Review of a minibinder against a Dothideomycetes TUDOR domain protein

The starting design is an 81-residue helical minibinder that rests mainly through its third helix on the hypervirulence associated protein TUDOR domain-containing protein from Dothideomycetes.

Target sequence: MPRIMAPPPSGEFQIRVAKPFSGNPTHTIEVIGEPNRPAVVRVTNHKGDSTDEKTGDVPKDDVNELTQLVNTVRGFPSHPSKDVYGLDTKLELNTFEIQWASDDDDNATDEVGGETKDDFKRVVDSIEALARQFAKNDSAI

Starting binder sequence: SRRRRAEIRRRLYDRFREAFAGSGLSDEELRRRARAFFRRKRRAFFAAVGEAIESGSERRVERAQRFFIAMFELRLRRRRQ

In silico complex, binder last:
């Protein structure tokens, strides 16, 4: 069995944060792109019967930092119905090779260790910070 | 579940139409571009969706469809430049 480390994920990705954990989301953040190129960030909020959407571009250096950070979650525990991370948040990482979500229903785990919770929070916080910084208006330039 | 793949593809096209209704593309142009994109990526899509269908996980099917819509959006944005 080879022990050569697999190369980092490459190619197109979608990263999605959604709140609340249960029920229909009222706040979502999507980052869509590929390594070494700017990405699109989109924030969607539902306010009553209306939907507000803001977008922007994430510079390639920030994209590369994000993809390295988010890659750490693909082996983390998931739970389809319990908010085991305590943030009222779902997180997804999708590429053509890897599909991981914090609400996946296989290998469900009822408890998550403190370090893993901290790492998950760091990922979510980073995505939220990119959204605040770059998803400013309908015509992101 | 063999018939389910055709249903999932049809729903994906409907979702494409809904997601890009304000893009300025006609329905026919959008369908043409979506079909070309889907043809290039059909192996990857059906591999992921096939596993989701076998598992019975509608959650995973929905996630796969969202991913494909996002990848199509990325392609459209880059072709405009």
């Amino acid at each position: 069995m080879p022990r050569i480390m697999a190369p980092p994920p490459s190619g197109e990705f979608q990263i999605r944060v959604a709140k609340p954990f249960s029920g229909n989301p009222t706040h979502t953040i999507e980052v869509i792109g590929e390594p070494n190129r700017p990405a699109v960030v989109r924030v969607t909020n539902h306010k009553g019967d209306s939907t507000d959407e803001k977008t922007g571009d994430v510079p390639k250096d920030d994209v590369n930092e994000l993809t390295q950070l988010v890659n750490t979650v693909r082996g983390f525990p998931s739970h389809p119905s319990k908010d085991v991370y305590g943030l009222d948040t779902k997180l997804e990482l999708n590429t053509f090779e890897i599909q991981w979500a914090s609400d996946d229903d296989d290998n469900a785990t009822d408890e998550v260790g403190g370090e893993t919770k901290d790492d998950f929070k760091r990922v979510v916080d980073s995505i939220e910070a990119l959204a605040r910084q770059f998803a400013k208006n309908d015509s992101a330039i | 579940s063999r018939r389910r793949r055709a249903e999932i593809r049809r729903r994906l096209y409907d979702r494409f139409r809904e997601a890009f209704a304000g893009s300025g593309l006609s329905d026919e142009e959008l369908r043409r571009r979506a079909r070309a994109f889907f043809r290039r990526k059909r192996r990857a899509f059906f591999a992921a969706v096939g596993e989701a269908i076998e598992s019975g996980s509608e959650r995973r099917v929905e996630r796969a469809q969202r991913f494909f819509i996002a990848m199509f959006e990325l392609r459209l944005r880059r072709r405009r430049q």

The binder's Phe67, Phe68 and Met71 gather around the target's Phe96, joined by Lys41 and Ala44 from the second helix. Arginines early in the third helix face the target's acidic loop, Asp103 to Asp106, while its far end reaches the target's Glu34 and Val40. All structures and binding outcomes here are computed, not measured. Each round changes the incumbent, the best design so far.

Round 1. K41W+A70T+R78E. The binder's Lys41 touches the target's Phe96, and Ala70 its Gln14 and Ile32. Arg78 forms a salt bridge with the target's Glu34, lies against Arg37 and hydrogen-bonds to the Pro38 backbone. Following these changes, the target is predicted to be bound far worse than by the incumbent. Trp41 still meets Phe96 and Thr70 keeps Ile32, but Glu78 holds nothing steadily. Reversing the charge beside Glu34 is a plausible cost, though not an isolated one.

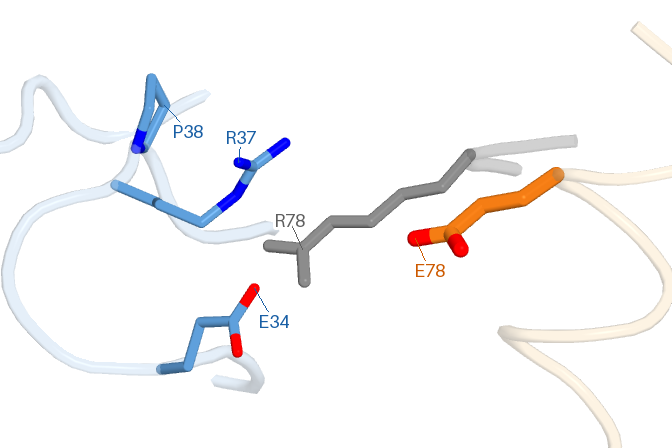
R78E with the target's Glu34, Arg37 and Pro38; in close-ups the old side chain is gray, the new one orange and target residues blue. In every panel, a dashed line is a polar contact in that particular model; the description keeps to bonds found in a majority of the models.

Round 2. R66Y+R78A. The binder's Arg66 pairs with the target's Glu92 while lying against the like-charged Arg16, and Arg78 holds the Glu34 loop. If these changes are applied, predicted binding goes down. Tyr66 only grazes the target's Gln14, and Ala78 has no lasting partner. Two salt bridges disappear with little to replace them, which probably explains the decline.

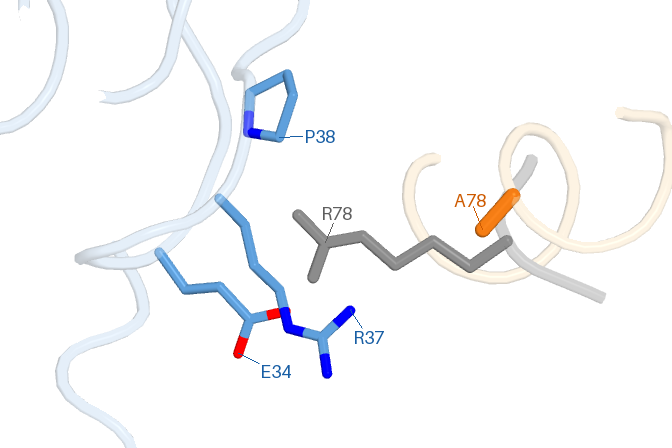
R78A with the target's Glu34, Arg37 and Pro38.

Round 3. R66E+F67Y. Binder Arg66 bridges to the target's Glu92, and Phe67 nestles among its Phe13, Gln14, Asn94, Thr95 and Phe96. With these changes in place, the binder appears in the model to underperform the incumbent by far. Tyr67 hydrogen-bonds to the target's Glu12 backbone, but binder residues 68 and 71 lose Phe96, and Glu66 sits near the like-charged Glu92. Repulsion and disturbed packing seem to outweigh the new bond.

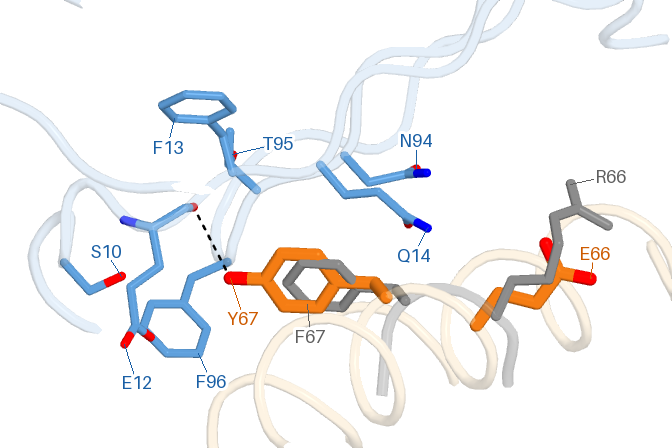
F67Y and R66E with the target's Glu12, Phe13, Gln14, Asn94 and Phe96.

Round 4. R66L+F67Y. The binder again gives up Arg66, partner of the target's Glu92, and Phe67, seated between its Phe13 and Phe96. The target is expected to be bound much worse than by the incumbent. The model cannot place this binder reliably, so there are no contacts to interpret. Since the loss persists without an acid at 66, suspicion falls on the tyrosine, though it is never tested alone.

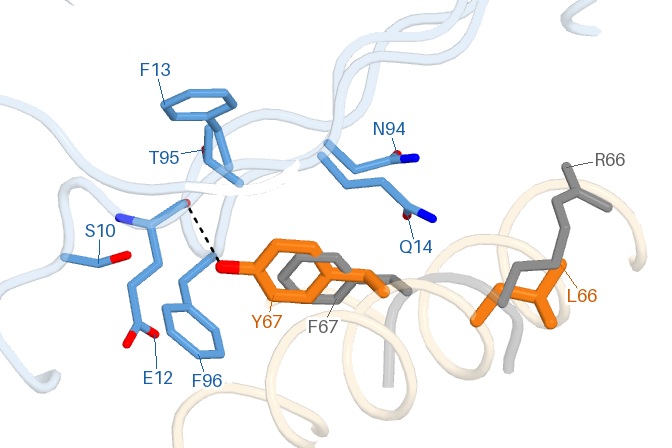
F67Y and R66L with the target's Glu12, Phe13, Gln14, Asn94 and Phe96.

Round 5. F67R+A70P. The binder's Phe67 fills the site beside the target's Phe96, and Ala70 lies against its Gln14 and Ile32. Once these changes are applied, computed binding drops sharply. Again no dependable pose emerges. On general chemistry, either could be responsible: arginine brings charge to a site that held a nonpolar ring, and proline interrupts a helix's backbone hydrogen bonds.

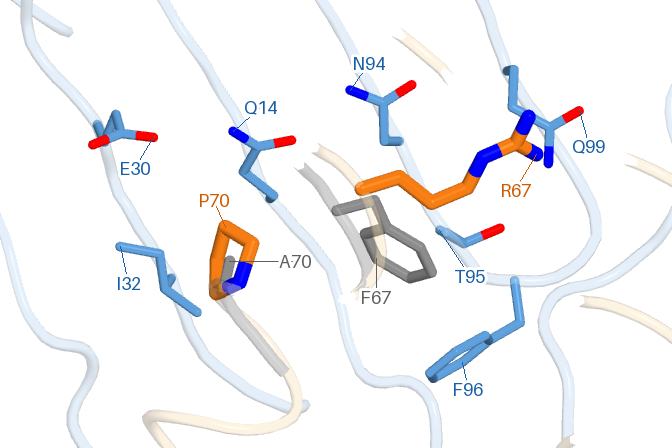
F67R and A70P with the target's Gln14, Ile32, Asn94 and Phe96.

Round 6. A70K+R78N. Binder Ala70 touches the target's Gln14 and Ile32, and Arg78 its Glu34, Arg37 and Pro38. With this pair in place, the binder is predicted to fall far short of the incumbent. Lys70 merely brushes the target's Glu30 and Ile32, Asn78 finds no stable contact, and binder Arg66 loses its bridge to Glu92. Lysine may suit the nonpolar Ile32 poorly, and asparagine lacks arginine's reach and charge.

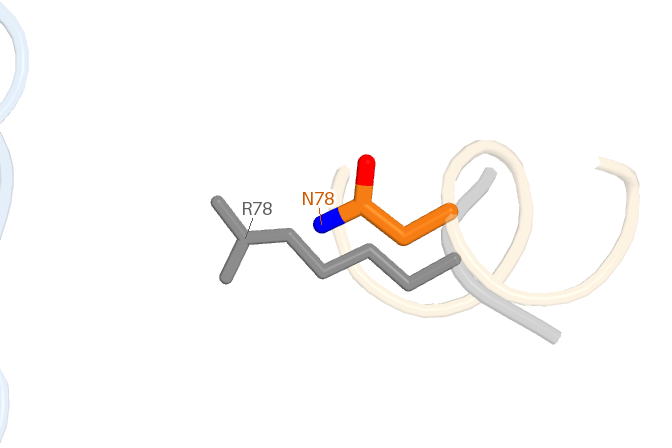
R78N, with the old binder laid onto the new pose and no target residue near enough to draw.

Round 7. R66Y+R78I. The binder's Arg66 and Arg78 form salt bridges with the target's Glu92 and Glu34, respectively. Following these changes, the target is modelled as bound worse than by the incumbent. Tyr66 again skims the target's Gln14, and Ile78 engages nothing consistently. The result echoes round 2, suggesting that nonpolar bulk at 78 offers no remedy along this charged loop.

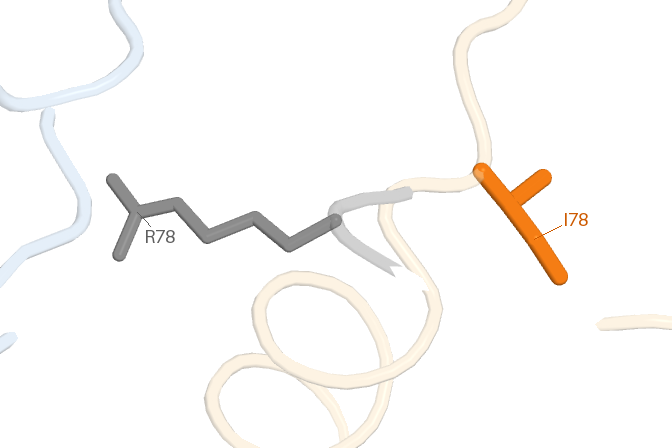
R78I, with the old binder laid onto the new pose and no target residue near enough to draw.

Round 8. A44G+F67L+E73V. Binder Ala44 and Phe67 both touch the target's Phe96, and Glu73 pairs with its Arg42. If these changes are made, predicted binding falls steeply. Leu67 retains most of the ring's neighbours but loses the target's Asn94. Gly44 and Val73 hardly reach their former partners, and binder Lys41 leaves Phe96. Thinner packing around Phe96 is a likely cause, and glycine may also loosen the second helix.

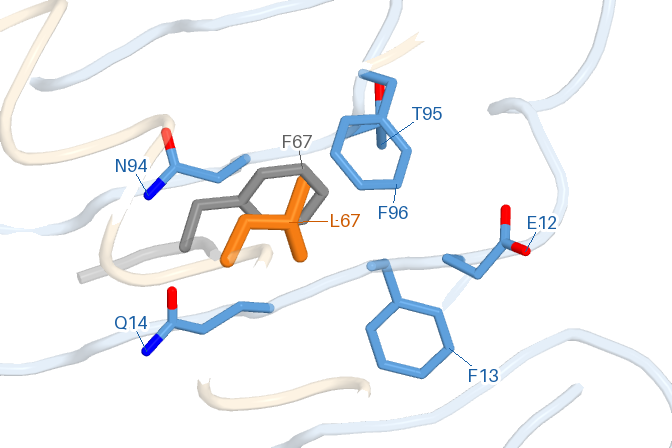
F67L with the target's Phe13, Gln14, Asn94, Thr95 and Phe96.

Round 9. R60E+R63N+E73L. The binder's Arg60 pairs with the target's Asp106, and Glu73 with its Arg42. Arg63 bridges to the target's Asp104 and touches Glu92, Asn94 and Ala101. With these changes in place, the binder is expected to underperform the incumbent. Glu60 now faces the like-charged Asp104, Asn63 makes only faint contact, and Leu73 leans on Arg42. Lost charge pairing with the acidic loop probably outweighs new bonds from binder Arg77 to the target's Thr55 and Asp57.

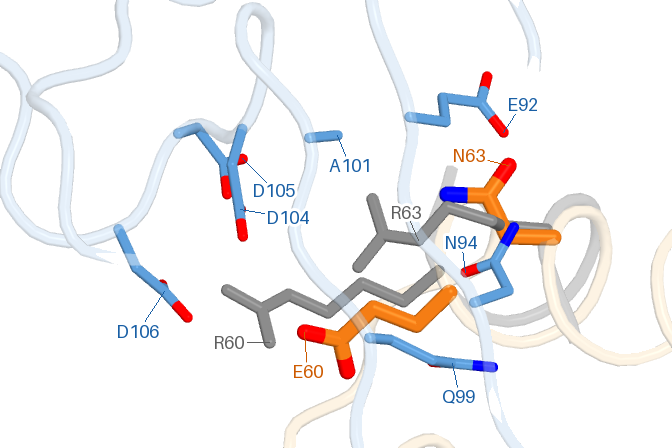
R63N and R60E with the target's Glu92, Asn94, Gln99, Asp104 and Asp106.

Round 10. R66E+L74V. Binder Arg66 lies between the target's Arg16 and Glu92, and Leu74 rests on its Glu12 and Gly33. After these changes, the target is predicted to be bound worse than by the incumbent. The pose shifts, with Glu66 just skirting Arg16 and Val74 moving to the target's Ile32. Valine's shorter reach may contribute, but the movement makes the cause hard to assign.

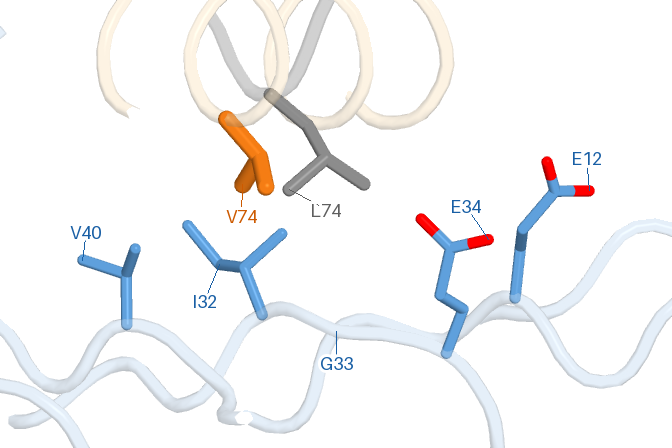
L74V with the target's Glu12, Ile32 and Gly33.

Round 11. A44H+M71L. The binder's Ala44 touches only the target's Phe96, while Met71 touches its Glu12, Phe13 and Phe96. If these changes are applied, predicted binding goes up, and this design becomes the incumbent. His44 keeps Phe96, reaches the target's Pro7 and Ser10, and hydrogen-bonds to the Pro8 backbone. Binder Arg43 and Ala47 also meet Pro7, while Leu71 retains Glu12 and Phe96. Recruiting the proline-rich N-terminal loop is the likeliest explanation, although leucine may contribute.

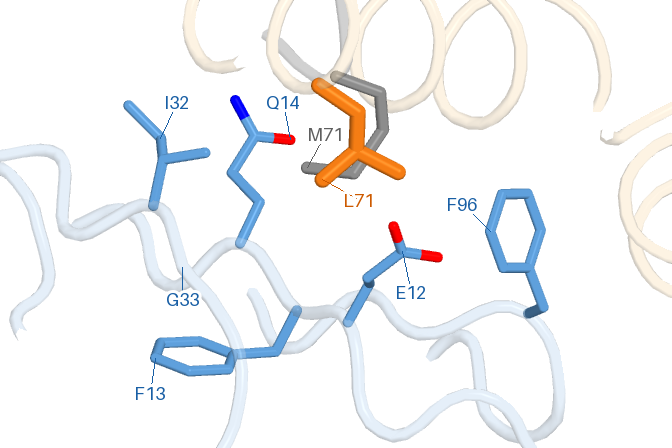
M71L with the target's Glu12, Phe13 and Phe96.

Round 12. R43S+R63Y+F68D. Binder Arg43 rests on the target's Pro7, Arg63 bridges to its Asp104, and Phe68 touches its Phe96. With these changes in place, the modelled binder underperforms the incumbent. Tyr63 hydrogen-bonds to the target's Asp103 and Asp104, but Ser43 and Asp68 lose steady contact, and binder Ala48 leaves Phe96. The added bonds apparently cannot repay the lost salt bridge and nonpolar cover.

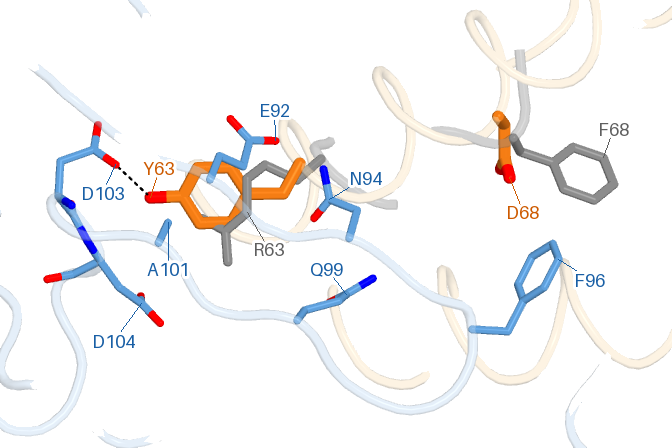
R63Y and F68D with the target's Glu92, Phe96, Asp103 and Asp104.

Round 13. A64L+R66Q. The binder's Ala64 has no regular partner, and Arg66 pairs with the target's Glu92 while sitting near its Arg16. Following these changes, the target is predicted to be bound better, making this the new incumbent. Leu64 reaches the target's Gln99, Gln66 hydrogen-bonds to its Gln14, and binder Phe45 joins the cluster around Phe96. Leucine may fill a gap while glutamine relieves repulsion from Arg16. Their shares are unknown, but this bridge to Glu92 looks dispensable.

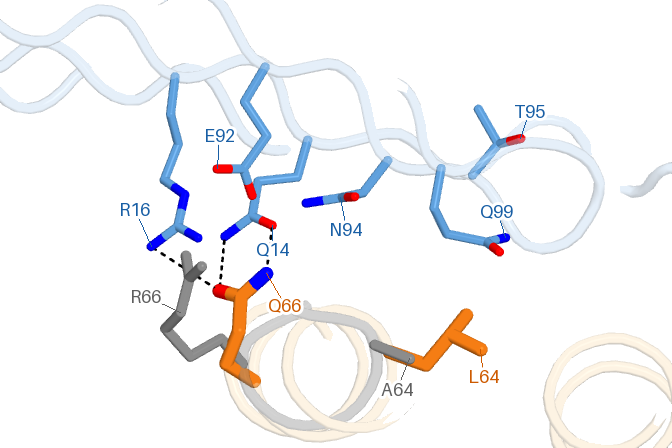
R66Q and A64L with the target's Gln14, Arg16, Glu92 and Gln99.

Round 14. R60Q+F68L. Binder Arg60 lies along the target's Gln99, hydrogen-bonds to its backbone and pairs with Asp104 and Asp106, while Phe68 touches Phe96. When these changes are applied, computed binding stays about flat, and the incumbent stands. Gln60 preserves the Gln99 interactions without the salt bridges, and Leu68 still meets Phe96. It seems that 60 can do without a charge and 68 without a ring.

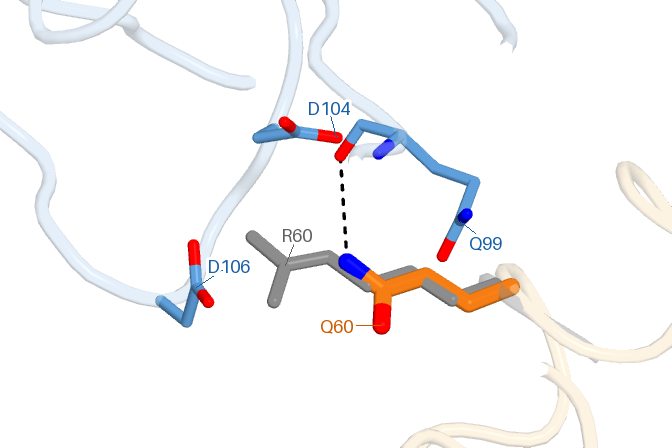
R60Q with the target's Gln99, Asp104 and Asp106.

Round 15. A70I+E73W+L74Y. The binder's Ala70 touches the target's Ile32, Glu73 pairs with its Arg42, and Leu74 covers its Ile32, Gly33 and Val40. With these changes in place, the binder is predicted roughly to match the incumbent, which is retained. Ile70 adds the target's Gln14, Trp73 spreads over Val40, Arg42 and Thr55, and Tyr74 hydrogen-bonds to the Pro38 backbone. This surface evidently accepts bulk, but losing the Arg42 bridge and binder Gln66's hydrogen bond may cancel any gain.

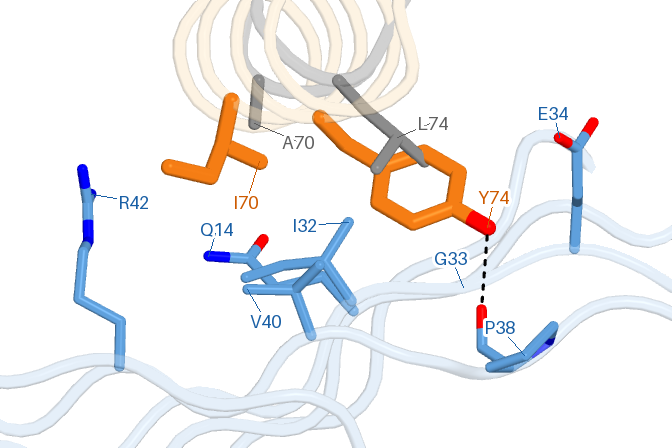
L74Y and A70I with the target's Gln14, Ile32, Gly33, Pro38 and Val40.

Round 16. E51R+R60K+E73R. Binder Glu51 grazes the target's Glu97, Arg60 engages its Gln99, Asp104 and Asp106, and Glu73 pairs with its Arg42. Following these changes, the target is expected to be bound better than by the incumbent, and all are kept. Arg51 hydrogen-bonds to the target's Phe96 backbone, and Lys60 retains Gln99 and Asp106. Arg73 reaches the target's Ile141 but sits near the like-charged Arg42, so its contacts offer no clear explanation. Replacing an acid beside Glu97 with a hydrogen-bond donor plausibly helps.

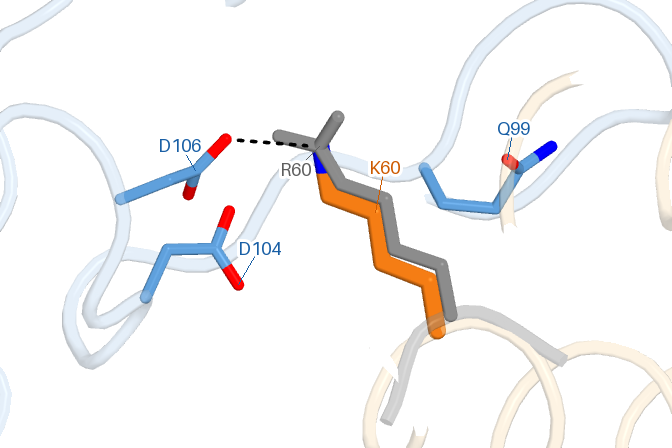
R60K with the target's Gln99, Asp104 and Asp106.

The best design overall comes from round 16 and carries A44H+E51R+R60K+A64L+R66Q+M71L+E73R. It is predicted to bind far better than the start, with a confidently modelled interface.

Final binder sequence: SRRRRAEIRRRLYDRFREAFAGSGLSDEELRRRARAFFRRKRRHFFAAVGRAIESGSERKVERLQQFFIALFRLRLRRRRQ

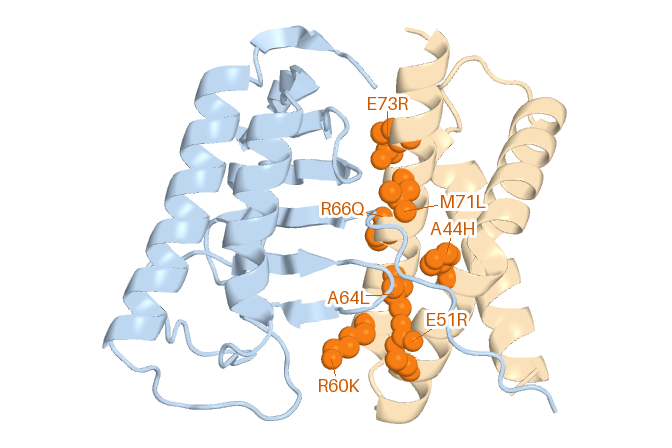
The final complex, with the target pale blue, the binder pale orange and side chains that differ from the start as orange spheres.

The predictions favor a binder that encloses the target's Phe96. Phenylalanine at binder position 67 is central, supported by Phe45, Ala48, Leu71 and a hydrophobic residue at 68. They also favor histidine at 44 toward the target's proline-rich loop, arginine at 51 for the Phe96 backbone, leucine at 64 against Gln99 and neutral glutamine at 66, although each arrives alongside other changes.

On the flanks, the predictions favor arginines at binder positions 59 and 63 for the target's acidic loop, at 77 for Asp57 and at 78 for Glu34. Position 60 accepts lysine, arginine or glutamine. Positions 70 and 74 suit hydrophobic side chains over the target's Ile32 and Val40, with no net reward for extra bulk, and 73 need not be acidic.

Every design that replaces the binder's Phe67 or Arg78 fares worse in the predictions, always with accompanying changes, so both are best preserved. The same caveat applies to the other things to avoid: acids at 60, 66 or 68, glycine at 44, and proline or lysine at 70.